Mutating a nanobody against a streptococcal DUF4176 protein

Target, a DUF4176 domain-containing protein from Streptococcus: MSETLLPMGTVVKLKDQTELIIIGRGSLVEQNQELVYFEYTSVLVPTGYQQADQLYFFNNSDIREVVFMGYKNDAEIEFESNFYQLVKKAGFKKGVTEL

Starting nanobody, numbered sequentially rather than by an antibody scheme: DVQLQESGGGSVQAGGSLTLSCTASGLISRGNVMGWYRQAPGKERELIATILYSGKAYYKDSVQGRFIITRDNTGDNTKSTVTLQMNRLKPEDTAVYYCNTFDMGRVELTWGQGTRVTVSS

Co-folded model of the target and the binder:
Amino acid sequence: MSETLLPMGTVVKLKDQTELIIIGRGSLVEQNQELVYFEYTSVLVPTGYQQADQLYFFNNSDIREVVFMGYKNDAEIEFESNFYQLVKKAGFKKGVTEL
Amino acid sequence: DVQLQESGGGSVQAGGSLTLSCTASGLISRGNVMGWYRQAPGKERELIATILYSGKAYYKDSVQGRFIITRDNTGDNTKSTVTLQMNRLKPEDTAVYYCNTFDMGRVELTWGQGTRVTVSS
Repeated sequence: MSETLLPMGTVVKLKDQTELIIIGRGSLVEQNQELVYFEYTSVLVPTGYQQADQLYFFNNSDIREVVFMGYKNDAEIEFESNFYQLVKKAGFKKGVTEL
Repeated sequence: DVQLQESGGGSVQAGGSLTLSCTASGLISRGNVMGWYRQAPGKERELIATILYSGKAYYKDSVQGRFIITRDNTGDNTKSTVTLQMNRLKPEDTAVYYCNTFDMGRVELTWGQGTRVTVSS
């Protein structure tokens, strides 16, 4: 089971061909009146953020292709190394994209 | 670092009510999430109620309609108090209840000491 978290600024194509740039990790989102987490918060390439309802949430399992790998500094590496342990301990369920 | 103080708990007959309180002290960001968990003997700890900084609350189905979580934040972002009102208690609600704080942006997760609740039939 992969527990690899992609860095900020990573560009991906999803299995439905949507092209997104990652701008956040670990967002809590309401889904069916339940609070769940998603690995990634993103916006469309190339238009980016226009309004809050244009944010896209997805997980590693939704990715078809990594087009561009984001920048990793020491702070990013530390965040990635703690992410899955933190969400597991907090007990939030992982959300599912409804494409 | 955030510190937690829990209070409340105890024993009650089925159908009764109890109130748990949890005060978080330290730097409390607007991304801070607080919650109540419980662990019955021989079972895994389960999340039963979550409350956002805004006061928006979420409940597990088993407690929906019986438990009410509320939150009061100080204006200087140094303290939050969360209250869990537990109504129409059942023997199945017997557990140790844990409060926590969670803040993804600060990479923080802090647990309370645990508060025993016993519901007798």

Every structure and effect on binding described here is a computed prediction, not a measurement.

1. The first mutant carries p.Lys56Arg and p.Tyr58Phe in CDR2 and p.Leu109Glu in CDR3. Originally, Lys56 grazes target Glu30, Tyr58 hydrogen-bonds to it and lies against target Leu35, and Leu109 contacts target Leu86, Lys89 and Ala90. The mutant greatly underperforms the starting design in silico. No reliable pose emerges, so a clash between the glutamate's charge and its largely nonpolar surroundings is only a guess.

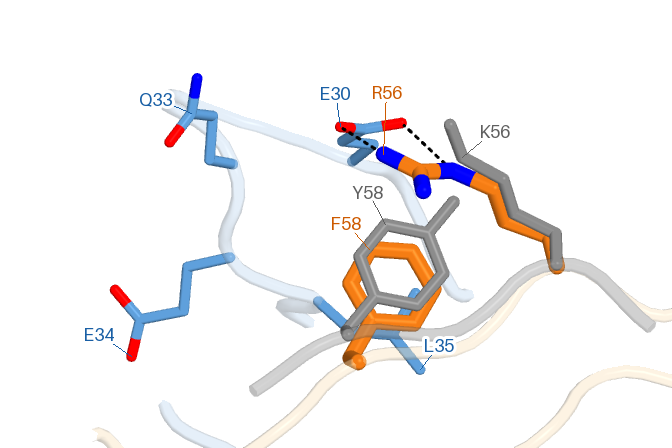
The p.Tyr58Phe and p.Lys56Arg sites, with old side chains gray, new ones orange, and target Glu30, Gln33, Glu34 and Leu35 blue. Dashes in these pictures mark polar contacts in a single prediction; the text goes by what most predictions agree on, which may be fewer bonds.

2. Again from the starting design, p.Lys56Tyr and p.Val107Asn replace the lysine near target Glu30 and a CDR3 valine resting on target Phe79. The pair is predicted to impair binding. The modelled complex is too uncertain for contacts to explain why.

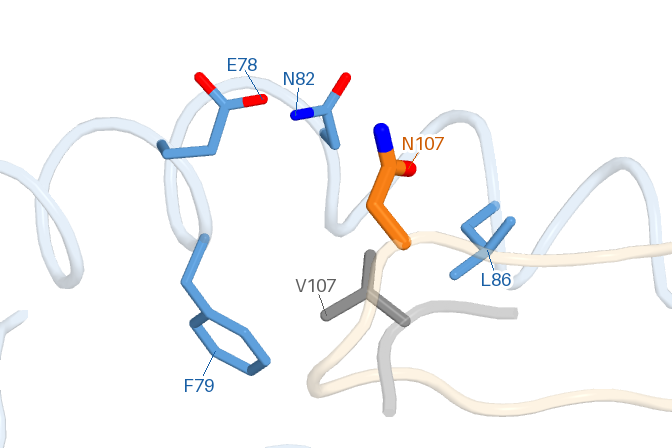
Mutation p.Val107Asn with target Glu78, Phe79, Asn82 and Leu86.

3. Mutations p.Met104Leu and p.Leu109Gly alter CDR3, where Met104 touches target Gly26, Phe79, Phe83 and Leu86, and Leu109 covers target Leu86, Lys89 and Ala90. This mutant is inferior by the score, so the starting design remains the current lead. Leu104 reaches target Tyr37 and Val87, and binder Lys56 gains a salt bridge to target Glu30, but Gly109 only brushes target Leu86. Lost packing may outweigh the gains in this background.

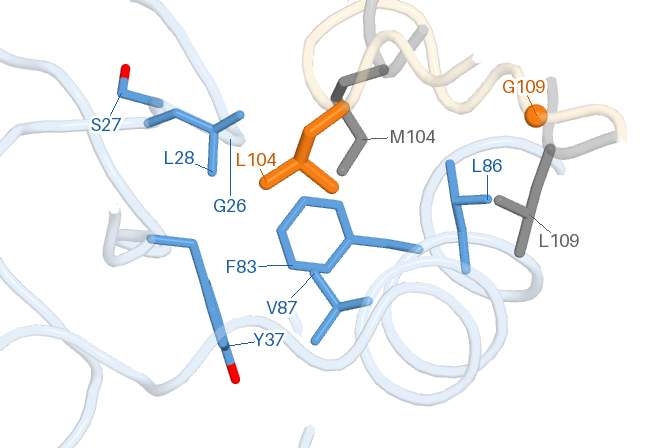
Mutations p.Met104Leu and p.Leu109Gly with target Gly26, Tyr37, Phe83, Leu86 and Val87.

4. In CDR1, p.Arg30Asp changes a residue without stable target contact, while in CDR3 p.Phe102Leu replaces a ring touching target Leu28, Leu86, Ala90 and Phe92. The mutant outperforms the starting design in silico and becomes the current lead. Leu102 keeps target Leu86 and Phe92, binder Met104 trades target Phe79 and Phe83 for Leu28, and binder Val107 adds target Asn82 and Leu86. A smaller residue may let the loop settle differently, although the charge reversal could also contribute.

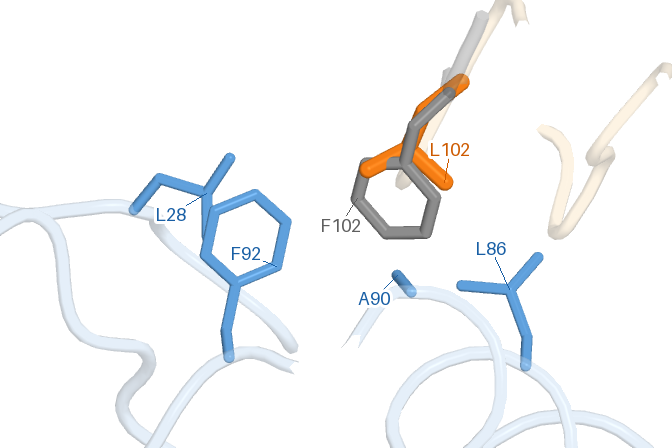
Mutation p.Phe102Leu among target Leu28, Leu86, Ala90 and Phe92.

5. Next come p.Tyr58Phe and p.Met104Leu. Tyr58 hydrogen-bonds to target Glu30 and contacts Glu34 and Leu35, while Met104 sits on target Gly26, Leu28 and Leu86. Predicted binding is essentially unchanged, and neither mutation is kept. Phe58 loses the hydrogen bond but adds target Gln33, and Leu104 exchanges target Leu86 for Phe83 and Val87. Gains and losses plausibly cancel.

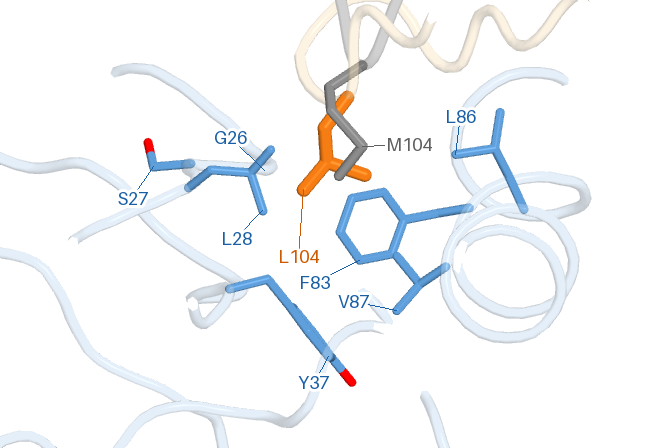
Mutation p.Met104Leu with target Gly26, Leu28, Phe83, Leu86 and Val87.

6. This mutant repeats p.Tyr58Phe and p.Met104Leu from the same contacts and adds p.Asn32Tyr, at a CDR1 position with no persistent target partner. It is superior by the score, and all three mutations enter the current lead. Phe58 packs as in mutant 5, Leu104 meets target Gly26, Leu28, Tyr37 and Phe83, and binder Val33, Thr50 and Leu102 gain target Leu28, Leu35 and Ala90, respectively. Comparison with mutant 5 points to Tyr32. It makes no lasting contact itself, so it may act by shaping the binder's loops.

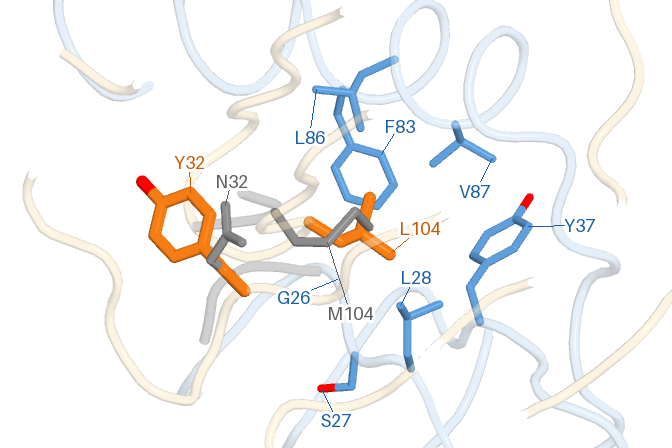
Mutations p.Met104Leu and p.Asn32Tyr with target Gly26, Leu28, Tyr37 and Phe83.

7. Mutations p.Leu102Phe and p.Leu104Phe replace two leucines, the first on target Leu86, Ala90 and Phe92, the second on target Gly26, Leu28, Tyr37 and Phe83. They are predicted to impair binding severely. Phe102 loses target Leu86, Phe104 loses target Leu28, and the backbone hydrogen bond from binder Gly105 to target Gly26 disappears. Two rings together probably crowd the loop out of position.

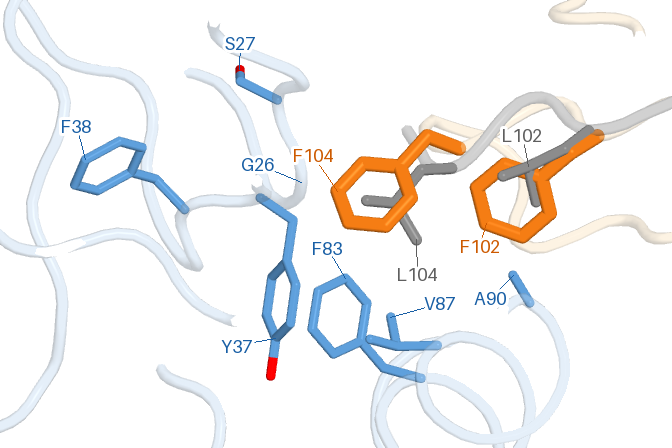
Mutations p.Leu104Phe and p.Leu102Phe with target Gly26, Tyr37, Phe83, Val87 and Ala90.

8. The same leucines, which span the target's Gly26 strand and Leu86 helix, undergo p.Leu102Trp and p.Leu104Pro. The result is far inferior by the score. Trp102 packs broadly, but Pro104 merely skims target Arg25 and Gly26, and binder Gly105 loses its hydrogen bond. Proline's short reach and constrained backbone may be responsible, as may tryptophan's bulk.

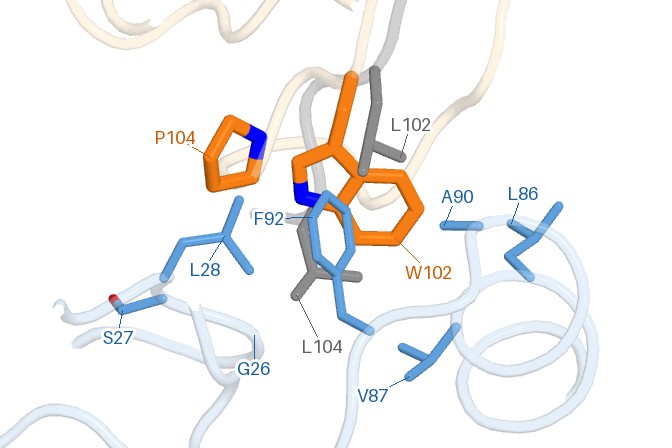
Mutations p.Leu102Trp and p.Leu104Pro with target Gly26, Leu28, Leu86 and Phe92.

9. Here p.Lys56Tyr, p.Leu104Val and p.Gly105Arg are combined. In the current lead, Lys56 forms a salt bridge with target Glu30, Leu104 reaches target Tyr37, and Gly105 bonds to target Gly26. In silico, the mutant underperforms by a wide margin. Tyr56 offers a hydrogen bond in place of the salt bridge, Val104 loses target Tyr37, and Arg105 bonds to target Ser27 instead. Lost charge pairing and an altered loop fit could both matter.

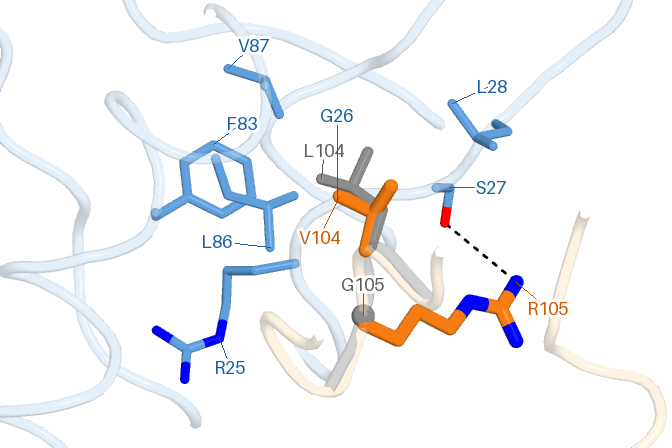
Mutations p.Leu104Val and p.Gly105Arg with target Arg25, Gly26, Ser27 and Leu28.

10. Mutations p.Leu52Phe and p.Leu109Val affect a CDR2 contact with target Leu35 and a CDR3 contact with target Leu86 and Lys89. The prediction is impaired binding. Phe52 finds no new partner, Val109 loses target Lys89, and binder Phe58 leaves target Gln33. The added ring may disturb CDR2, but the two effects cannot be separated.

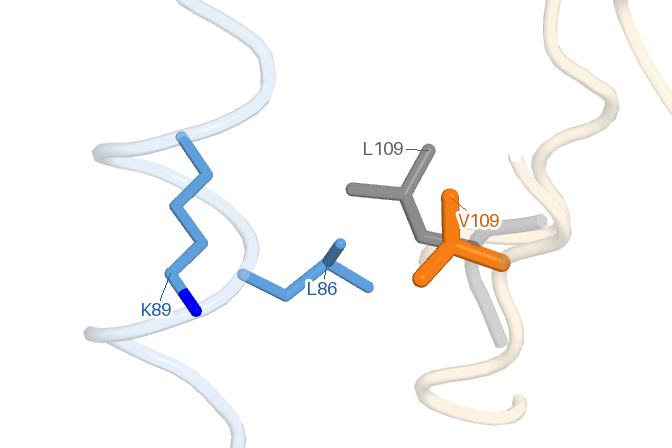
Mutation p.Leu109Val beside target Leu86 and Lys89.

11. CDR3 receives p.Leu102Phe, p.Gly105Ser and p.Val107Leu. Leu102 touches target Leu86, Ala90 and Phe92, Gly105 bonds to target Gly26, and Val107 lies along target Phe79, Asn82, Phe83 and Leu86. The mutant roughly ties in silico and is not adopted. Phe102 adds target Leu28, Leu107 keeps the valine's partners, and Ser105 loses the backbone bond. Extra packing may compensate, suggesting that the bond is dispensable in some settings and that Phe102 alone does not explain mutant 7.

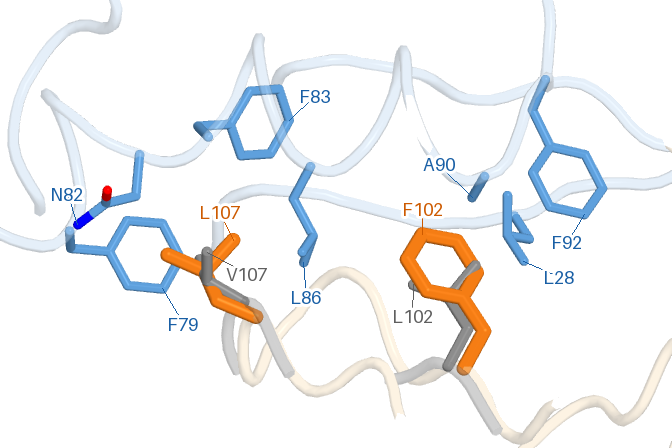
Mutations p.Leu102Phe and p.Val107Leu with target Leu28, Phe79, Leu86 and Phe92.

12. Mutation p.Phe58Asp replaces the ring against target Glu30, Gln33, Glu34 and Leu35, while p.Leu102Ile reshapes the residue on target Leu86, Ala90 and Phe92. By the score, this mutant is greatly inferior. Asp58 retains only target Leu35, Ile102 loses target Leu86, and binder Gly105 loses its bond. The target's glutamates probably repel aspartate, and isoleucine's branching near the backbone may fit poorly.

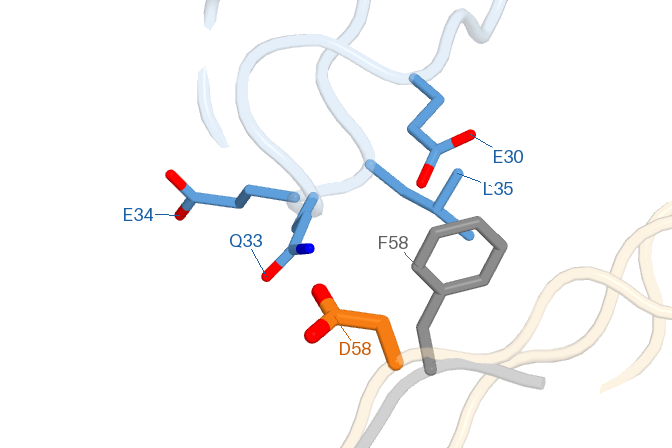
Mutation p.Phe58Asp with target Glu30, Gln33, Glu34 and Leu35.

13. With p.Thr50Val and p.Leu104Ile, the residues replaced touch target Leu35 and Phe92, and target Gly26, Leu28, Tyr37 and Phe83, respectively. The mutant underperforms in silico. Val50 keeps both partners, whereas Ile104 swaps target Phe83 for Ser27 and Val87. These contacts offer no clear explanation, though altered branching or the missing hydroxyl could matter.

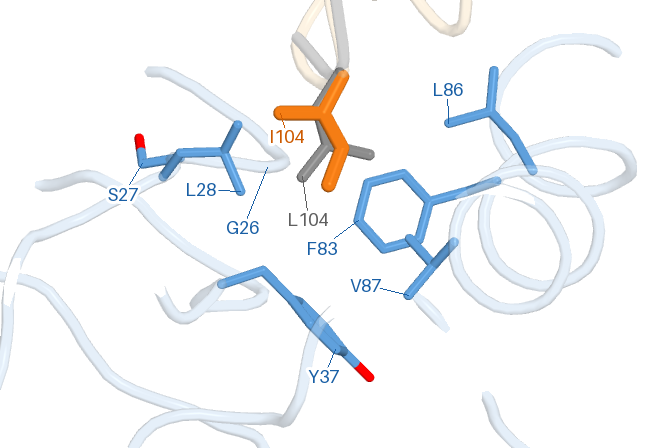
Mutation p.Leu104Ile with target Gly26, Ser27, Leu28, Tyr37, Phe83 and Val87.

14. Together, p.Lys56Leu and p.Phe58Lys move a positive charge within CDR2, where Lys56 pairs with target Glu30 and Phe58 covers target Glu30, Gln33, Glu34 and Leu35. The move is predicted to impair binding. Lys58 takes over the salt bridge but misses target Glu34, and Leu56 hardly reaches target Glu30. A relocated charge apparently cannot replace a lysine and a ring working together.

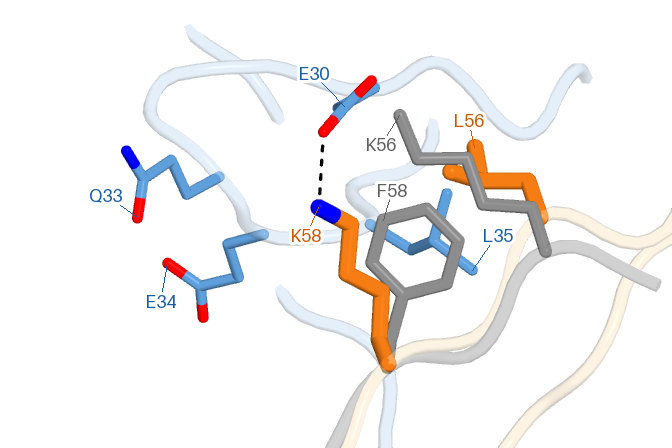
Mutations p.Phe58Lys and p.Lys56Leu with target Glu30, Gln33, Glu34 and Leu35.

15. Mutations p.Leu102Ile and p.Leu104Glu revisit the leucines whose target partners include Leu86 and Phe92, and Leu28 and Phe83. This mutant heavily underperforms in silico. Ile102 holds only target Phe92, Glu104 scarcely meets target Leu28, and binder Gly105 loses its bond. The cost of burying a carboxylate in a hydrophobic patch likely contributes.

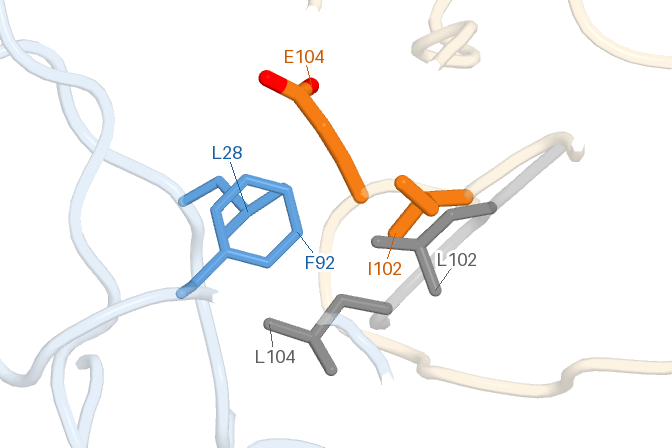
Mutations p.Leu104Glu and p.Leu102Ile with target Leu28 and Phe92, the old binder overlaid on the new pose.

16. Mutations p.Val107Gly and p.Leu109Gly remove two side chains, one on target Phe79, Asn82, Phe83 and Leu86, the other on target Leu86 and Lys89. They are predicted to improve binding, and both are kept. The glycines make only glancing contact, while binder Leu104 shifts from target Tyr37 and Phe83 to Leu86 and Val87. Binder Arg45 also approaches the like-charged target Lys89. The contacts do not explain the gain, though a more flexible loop may seat better. Gly109 also appears in the inferior mutant 3, so context seems important.

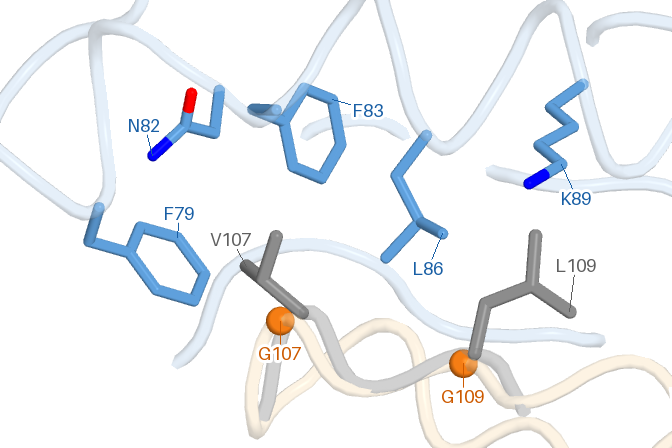
Mutations p.Val107Gly and p.Leu109Gly with target Phe79, Asn82, Phe83, Leu86 and Lys89.

Mutant 16 is the best design overall, far superior to the start by the score. It carries p.Arg30Asp, p.Asn32Tyr, p.Tyr58Phe, p.Phe102Leu, p.Met104Leu, p.Val107Gly and p.Leu109Gly, and its interface is confidently predicted.

Final sequence: DVQLQESGGGSVQAGGSLTLSCTASGLISDGYVMGWYRQAPGKERELIATILYSGKAFYKDSVQGRFIITRDNTGDNTKSTVTLQMNRLKPEDTAVYYCNTLDLGRGEGTWGQGTRVTVSS

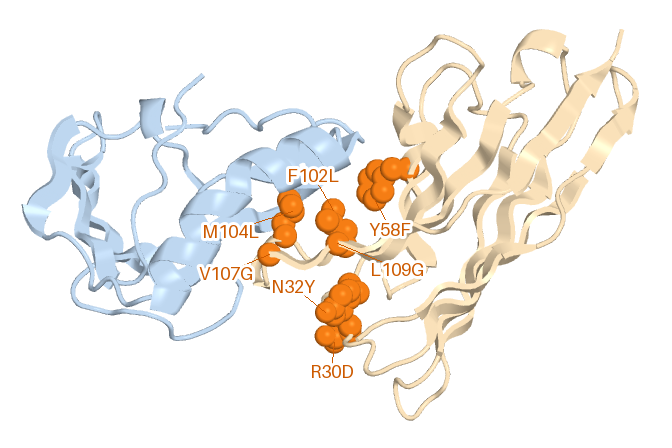
The final complex, with the target pale blue, the binder pale orange and side chains differing from the start as orange spheres.

The predictions favor a hydrophobic CDR3 core of moderate size: Leu102 against target Leu86, Ala90 and Phe92, and Leu104 against target Gly26, Leu28, Leu86 and Val87, with Gly105 bonding to the target's backbone. In CDR2 they favor Lys56 opposite target Glu30 and an aromatic residue at 58. Binder Val33 and Thr50 add packing, and the unmutated framework residues Tyr37, Leu47 and Trp111 cover the target from Leu86 to Phe92. Binder Tyr32 appears to help indirectly, and positions 107 and 109 need no side chain in the final background.

Judging from combined mutations, the predictions disfavor acidic residues at binder positions 58, 104 and 109, isoleucine at 102, proline or β-branched residues at 104, and aromatic rings at both 102 and 104.